Designing a minibinder against a betaproteobacterial thioredoxin-like protein

How can a small helical protein cover exposed aromatic rings while accommodating the charges beside them? This site, on a thioredoxin-like fold domain-containing protein from Betaproteobacteria, mixes tryptophan, tyrosine and phenylalanine with both arginines and acidic residues. Burying a ring is generally favorable, whereas taking water away from an unpaired charge is costly. All structures and binding outcomes here are computed, and none has been measured.

The target sequence, which may be one domain of the protein: MSVLLCGAAQANDSKFDKPLEQALASMKADTPVTLVYFSARDCRWCTYWEQGLFRDSAGQKFMKSVASKQVKMVTVKKQSLSVWHQPDEFPAEVAFVRDARLRDGRITDLKGYPWFSLYVGQTLVADSFEWDKDMLPAIEKVAARKATIK

The starting binder, 78 residues long: QRLTYEQVMFVAFDAMRELGFSESRIQAILAVPPDALDEAGRPLWLQNLPPEEREEVRRGVRELARKHGLELPEGVTI

The two are predicted to dock like this:
Amino acid sequence: MSVLLCGAAQANDSKFDKPLEQALASMKADTPVTLVYFSARDCRWCTYWEQGLFRDSAGQKFMKSVASKQVKMVTVKKQSLSVWHQPDEFPAEVAFVRDARLRDGRITDLKGYPWFSLYVGQTLVADSFEWDKDMLPAIEKVAARKATIK
Amino acid sequence: QRLTYEQVMFVAFDAMRELGFSESRIQAILAVPPDALDEAGRPLWLQNLPPEEREEVRRGVRELARKHGLELPEGVTI
């Protein structure tokens, strides 16, 4: 992430570009697309994303969008920002996420909330707390691709 | 309609987003208690902005509150 690219805080906005491109090239009509939404009961910015203040929050706008029809959103909510996520917080449909994160130690390594993870099948293709910058663009690419597959 | 202290933070978030701040930067700026005010009743998070950006953000907050018919909490000024 040298100055040659951009000098932006990175580094690593782009680390998912290749996994995302590979997923777009290989996904099938029945490939599930899962957005895992990591939240906490005392999370101010989770409340903001979910509820907002005005007509529609960012979360409400997403849930009404065409893109959301191609994506299953699954919430993983912990008791408090001050505790770790627990395995029993993962619904069955994302047990593969729980298992991968426990195996890799990632369940305790989220850097901010709300946290979003986008999976095409079981492949992680975006993983960020930056909804506007990172998550929504990736979601829109995957959803647009899925909508065109026969 | 009168905003809660936490809802002032949501208005501030929207104002900074409209000015092009990243979500991570905004969350860092707003990482103070919602009810933390200075002697003039101004939110302390304003001090986490560089001085040259404070007035534009303050104007954005006031304009968003006015546009939506929302009042600041008692004792709070922007």
């Amino acid at each position: 992430m040298s100055v040659l690219l951009c000098g932006a805080a990175q580094a690593n906005d782009s680390k998912f570009d290749k996994p995302l491109e590979q997923a777009l090239a290989s996904m099938k009509a029945d490939t599930p697309v899962t957005l895992v939404y990591f939240s906490a009961r005392d999370c101010r910015w989770c409340t903001y994303w979910e509820q907002g203040l005005f007509r529609d929050s960012a979360g409400q706008k997403f849930m009404k969008s065409v893109a959301s029809k191609q994506v299953k959103m699954v919430t993983v909510k912990k008791q408090s920002l001050s505790v770790w996520h627990q395995p029993d917080e993962f619904p069955a449909e994302v047990a593969f996420v729980r298992d991968a994160r426990l195996r890799d130690g990632r369940i305790t390594d989220l850097k901010g909330y709300p946290w979003f993870s986008l999976y095409v099948g079981q492949t992680l293709v975006a993983d960020s707390f930056e909804w506007d910058k990172d998550m929504l663009p990736a979601i829109e690419k995957v959803a647009a691709r899925k909508a065109t597959i026969k | 309609q009168r905003l809660t202290y936490e809802q002032v933070m949501f208005v501030a978030f929207d104002a900074m987003r409209e000015l092009g701040f990243s979500e991570s930067r905004i969350q860092a700026i707003l990482a103070v208690p919602p009810d933390a005010l200075d002697e003039a009743g101004r939110p302390l998070w304003l001090q986490n902005l560089p001085p040259e950006e404070r007035e534009e953000v303050r104007r954005g907050v006031r304009e968003l509150a006015r546009k939506h018919g929302l009042e600041l909490p008692e004792g709070v000024t922007i």

Each variant carries one substitution in the binder and is compared with the incumbent, the best design up to that point.

1. V32→I. The binder's V32 lies in a loop and only grazes the target's R44. Bearing this substitution, the binder is predicted to bind much less strongly. No reliable bound arrangement emerges, so there are no new contacts to interpret. The loop may lack room for an extra carbon, but that is conjecture.

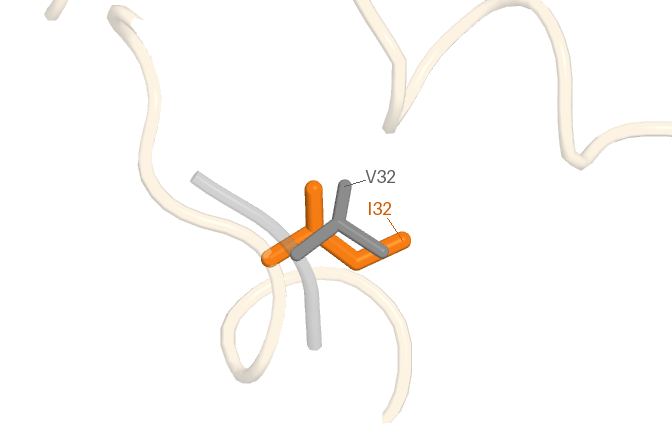
V32→I with the old side chain in gray and the new in orange; target residues, blue in these close-ups, are too distant to be drawn here. These views use one predicted model apiece and draw its polar contacts as dashes; a bond that most other predictions lack is treated as absent in the text.

2. A65→M. A65, in the binder's helix 4, has no persistent contact with the target. The predicted outcome, in brief, is much better. Methionine makes no persistent contact either, but the binder's D14 and E18 gain salt bridges to the target's R55, and binder L64 settles against target F54. The larger side chain probably acts indirectly, adjusting how the binder's helices sit together. This variant becomes the incumbent.

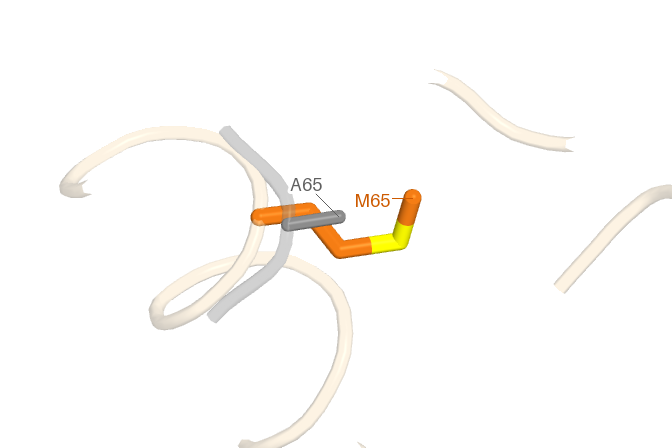
A65→M, with no target residue near enough to be drawn.

3. L30→E. L30, in helix 2, rests against the target's W45. The variant is modelled as binding far more loosely than the incumbent. Glutamate still touches W45 and adds a backbone hydrogen bond to the target's R44, but forms no salt bridge, while binder F10 loses W45. A carboxylate is probably a poor replacement for leucine against an indole ring.

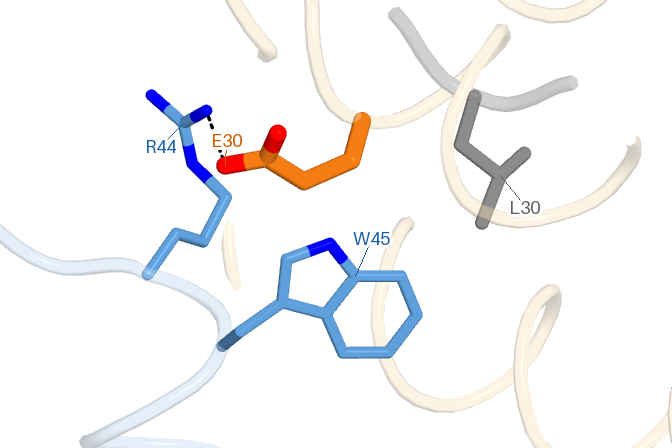
L30→E with target residues R44 and W45.

4. F10→S. F10, in helix 1, lies against the target's R44, W45, T47 and Y48. Predicted affinity is similar to the incumbent's. Serine keeps only Y48, which loses its hydrogen bonds to the binder's D14 and R17 but gains hydrogen bonding to binder E6 and packing with binder M9. This rearrangement may compensate for the missing ring. The incumbent keeps F10.

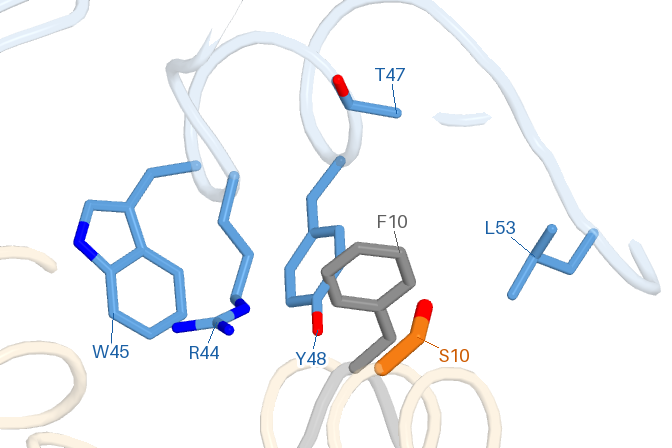
F10→S with target residues R44, W45, T47, Y48 and L53.

5. P34→F. The loop residue P34 sits against the target's R44. The predicted interaction suffers badly. Despite its size, phenylalanine hardly reaches R44. Proline restricts the backbone, so replacing it may loosen the loop as well as giving up the contact.

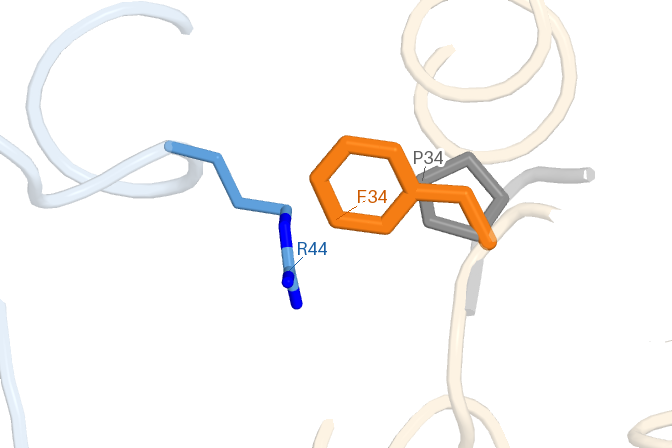
P34→F with target residue R44.

6. D14→W. D14, in helix 1, hydrogen-bonds to the target's Y48, packs against Y48 and F54, and forms a salt bridge with R55. With tryptophan here, the binder is expected to bind much more weakly. The new ring lies against F54 and R55, but the salt bridge is gone, as are the hydrogen bonds to Y48 from this position and from binder R17. Added bulk apparently cannot replace a well-placed carboxylate.

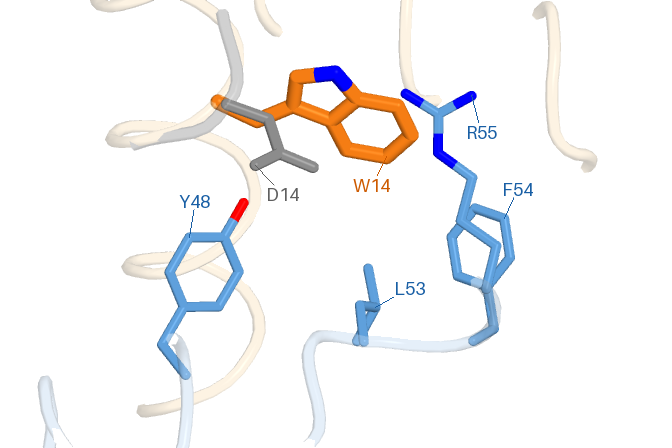
D14→W with target residues Y48, L53, F54 and R55.

7. V11→E. V11, in helix 1, brushes the target's L53 and F54. The prediction comes out far worse. Glutamate packs against F54 and even forms a salt bridge with the target's R55. That arginine already has the binder's D14 and E18 as partners in the incumbent, so another acid may add too little to repay placing a charge beside a nonpolar patch.

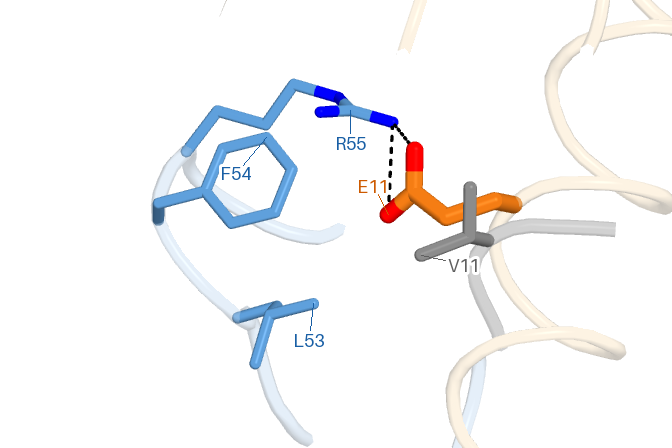
V11→E with target residues L53, F54 and R55.

8. V11→I. The same valine, in light contact with the target's L53 and F54, now gains one carbon. This binder is predicted to be looser than the incumbent. Isoleucine packs more fully against both residues, so the contacts do not explain the decline. Perhaps the extra bulk disturbs how helix 1 sits.

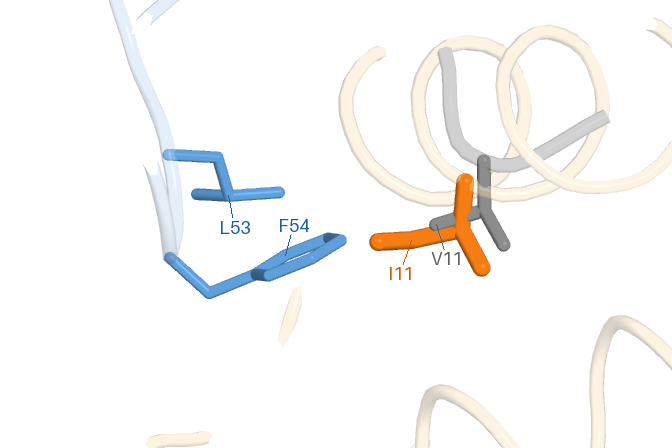
V11→I with target residues L53 and F54.

9. L70→T. L70, in a binder loop, lies against the target's F54. Computed affinity is lower than the incumbent's. Threonine still touches F54 and binder F10 picks up target L53, but binder L64 loses F54. A shorter, more polar side chain probably weakens the nonpolar cluster around that ring.

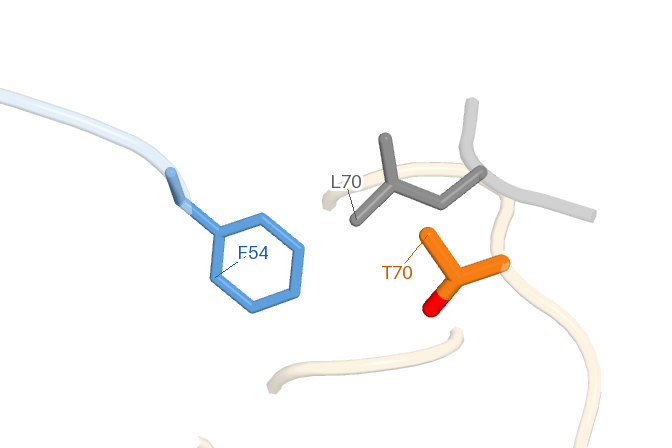
L70→T with target residue F54.

10. F13→L. F13, in helix 1, packs against the target's W45 and Y48. The modelled interaction deteriorates sharply. Leucine retains only Y48. Binder Q27 and L30 gain contacts, but binder F10 loses W45 and binder D14 no longer packs against Y48. A broad, flat ring seems necessary to span the two target aromatics.

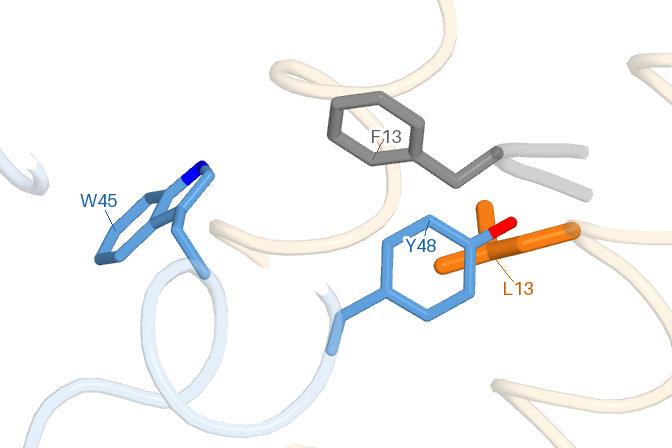
F13→L with target residues W45 and Y48.

11. P34→R. Here the proline resting on the target's R44 gives way to a positive side chain. Carrying it, the binder is predicted to bind far less strongly. The two arginines lie close together, and binder R17 loses its hydrogen bond to target Y48. Repulsion may contribute, but uncharged phenylalanine also fares badly here, suggesting that losing proline is the shared problem.

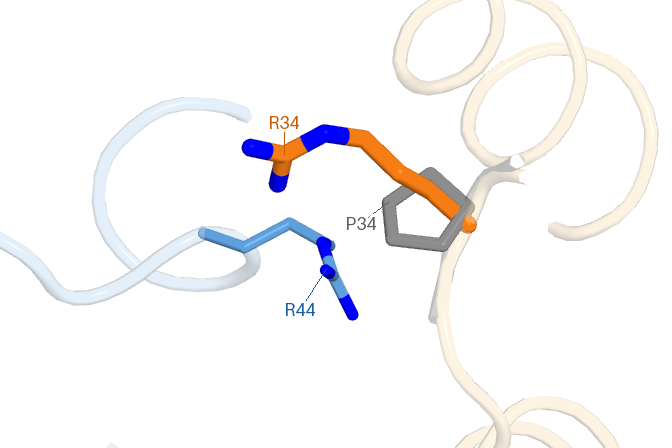
P34→R with target residue R44.

12. E23→I. E23, in helix 2, packs against the target's E130, W131 and D132 and makes hydrogen bonds involving backbone atoms, but its charge sits near both target acids. In a word, the prediction is better. Isoleucine keeps the backbone hydrogen bond to E130 and the packing on E130 and W131. Binder F10 gains target L53, and binder Q27 hydrogen-bonds to the backbone of target Y113. Relief of repulsion probably outweighs the losses, which include binder R17's hydrogen bond to target Y48. The incumbent is now A65→M/E23→I.

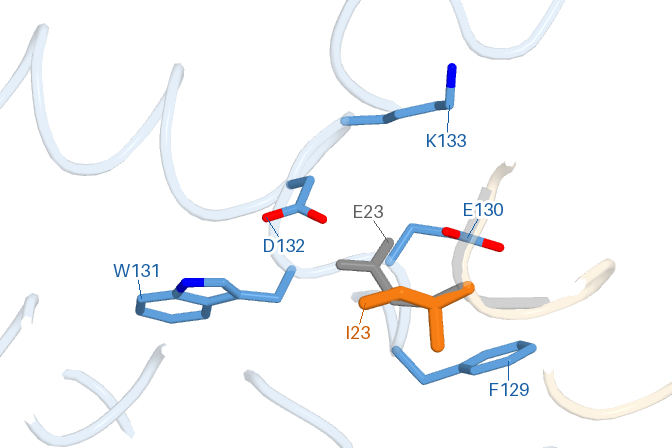
E23→I with target residues F129, E130, W131, D132 and K133.

13. E6→A. E6, in helix 1, packs against the target's R44 and forms a salt bridge with it. The variant is expected to hold the target more loosely than the incumbent does. Alanine makes no lasting contact, and the likely cost is leaving R44 without its acidic partner.

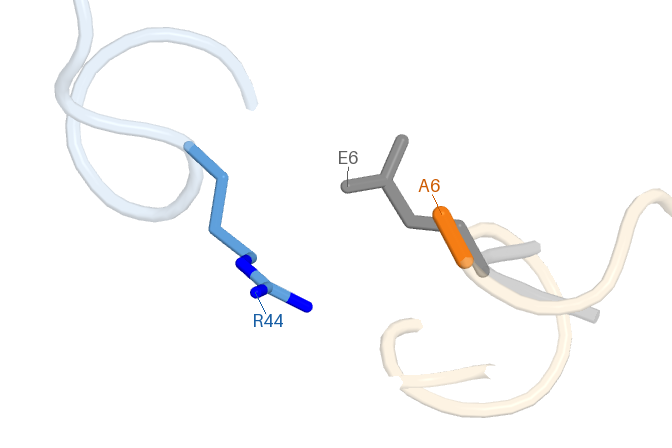
E6→A with target residue R44.

14. M9→D. M9, in helix 1, only skims the target's R44 and W45. Predicted affinity is higher than the incumbent's. Aspartate takes over the salt bridge to R44 from binder E6, and binder L30 gains a backbone hydrogen bond to the same arginine. Position 9 seems the better place from which to pair with it. The incumbent becomes A65→M/E23→I/M9→D.

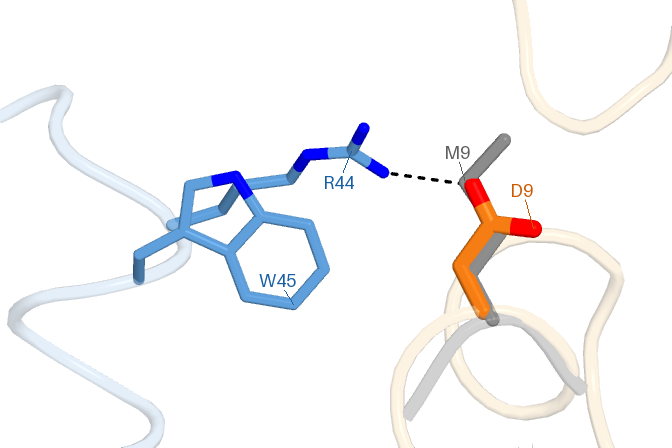
M9→D with target residues R44 and W45.

15. E6→D. In this incumbent, E6 has only a marginal contact with the target's R44. The predicted interaction is essentially unaffected. Aspartate forms a salt bridge with R44, while binder I23 loses its packing on target W131. With binder D9 already serving the arginine, another partner may be redundant. E6 stays.

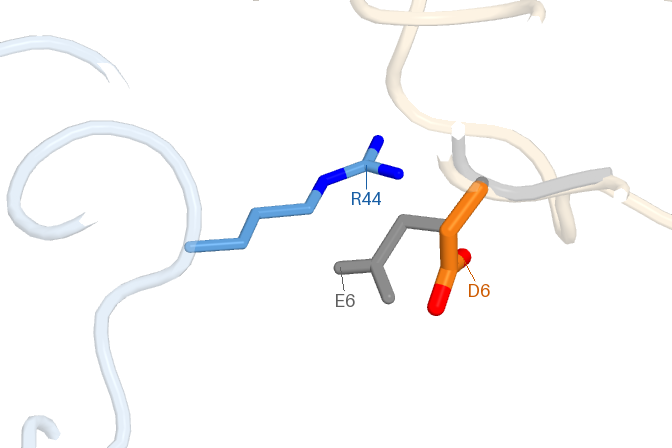
E6→D with target residue R44.

16. F13→Y. The phenylalanine spanning the target's W45 and Y48 acquires a hydroxyl. With this substitution, the binder is predicted to bind about as strongly as before. Tyrosine keeps both contacts, although binder F10 loses a backbone hydrogen bond to Y48 and binder I23 loses target W131. Set beside the leucine variant, this suggests that the ring is what matters. F13 stays.

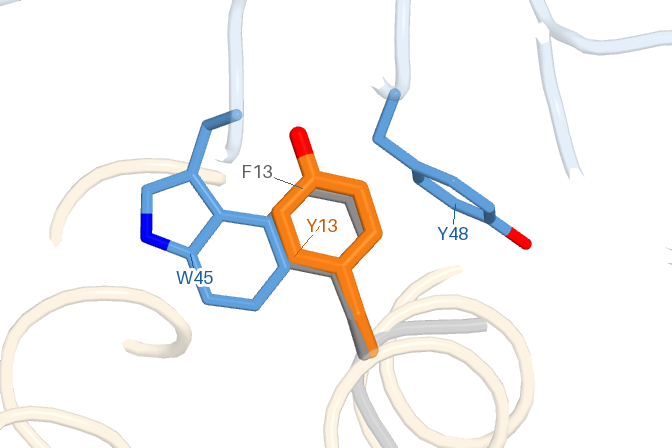
F13→Y with target residues W45 and Y48.

17. L30→V. L30 now both packs against the target's W45 and makes a backbone hydrogen bond to R44. The computed result is much worse. Valine keeps both interactions, but binder F10 loses target L53, and binder D14 and H68 stop packing against target R55. Valine is shorter and less suited to helices, so it may shift the whole interface. Together with the glutamate variant, this points to a need for leucine's shape as well as its nonpolar character.

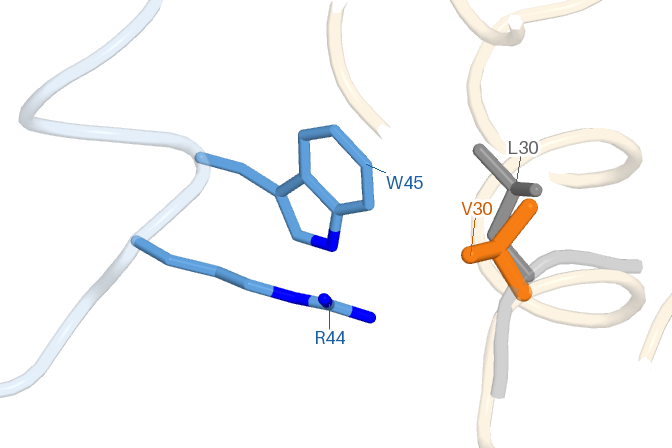
L30→V with target residues R44 and W45.

18. F10→Y. F10 now touches the target's R44, W45, Y48 and L53, with a backbone hydrogen bond to Y48. The variant is modelled as on par with the incumbent. Tyrosine keeps the packing and hydrogen-bonds to the backbone of R44 instead, while binder I23 loses target W131. Since serine is also tolerated, the interface seems able to adjust around this position. F10 stays.

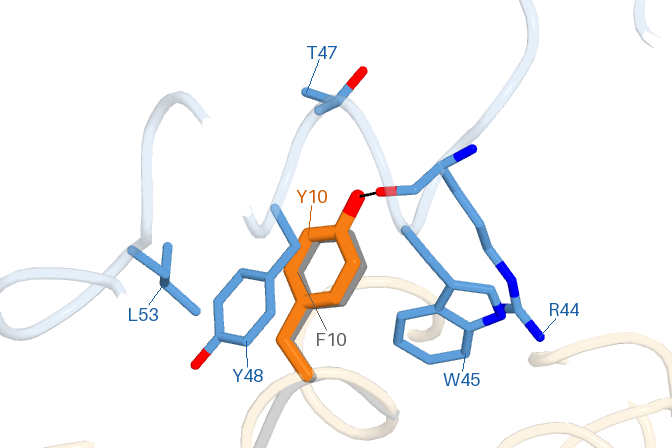
F10→Y with target residues R44, W45, T47, Y48 and L53.

19. V11→P. V11 now packs against the target's F54. Predicted affinity is far lower than the incumbent's. Proline scarcely reaches F54, binder F10 loses its packing on target R44 and its backbone hydrogen bond to target Y48, and binder D14 stops packing against Y48. Lacking a backbone NH, proline probably distorts helix 1 and displaces these neighbors.

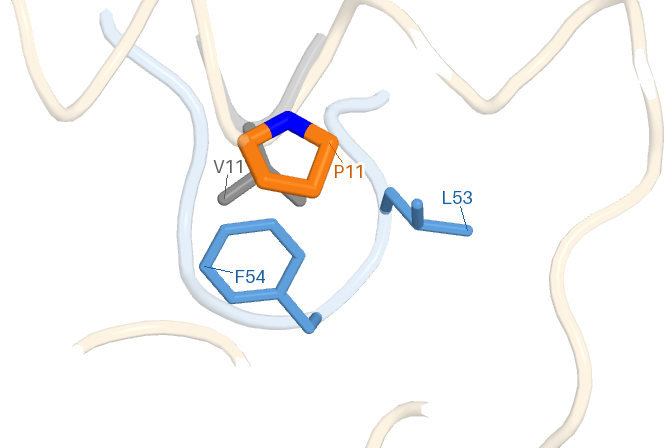
V11→P with target residues L53 and F54.

The best design overall is A65→M/E23→I/M9→D. It is predicted to bind far better than the starting binder, and its interface is modelled with confidence.

Its sequence: QRLTYEQVDFVAFDAMRELGFSISRIQAILAVPPDALDEAGRPLWLQNLPPEEREEVRRGVRELMRKHGLELPEGVTI

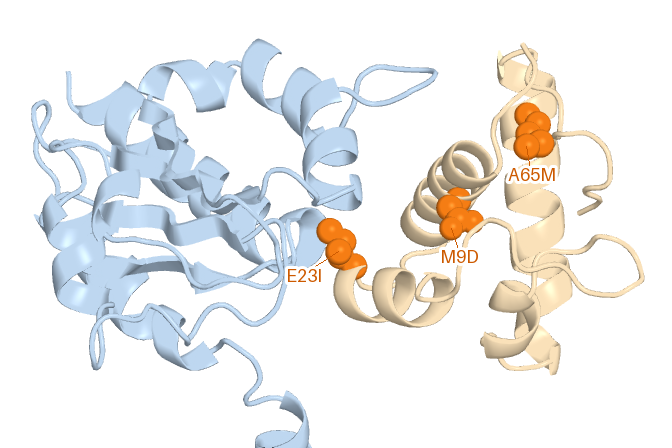
The whole final complex, with the target in pale blue, the binder in pale orange and the side chains that differ from the start as orange spheres.

What does this target want from a binder? The predictions favor close nonpolar cover for its rings. The target's W45 and Y48 are best served by an aromatic at binder position 13, phenylalanine or tyrosine, with leucine at position 30 against W45. Binder F10 touches both rings but is more replaceable than its contacts suggest. Around the target's F54, the predictions favor valine at binder position 11 and leucine at 70, alongside L64 and H68. Away from direct contact, they favor methionine at 65, valine at 32 and proline at 34, probably to keep the binder in shape.

Around the rings, the predictions favor carefully placed charges. The target's R44 wants an acid, with aspartate at binder position 9 preferred. Its R55 pairs with binder D14 and E18, and D14 also hydrogen-bonds to target Y48. Near the target's E130, W131 and D132, isoleucine is preferred to glutamate at binder position 23, while binder R17 pairs with D132 and binder S24 hydrogen-bonds to E130.

The predictions disfavor like charges facing each other, acids at the nonpolar positions 11 and 30, a bulky ring in place of D14, smaller side chains at 13, 30 and 70, and proline in the middle of helix 1. They also show that a new contact need not be a gain, because its value depends on what it displaces.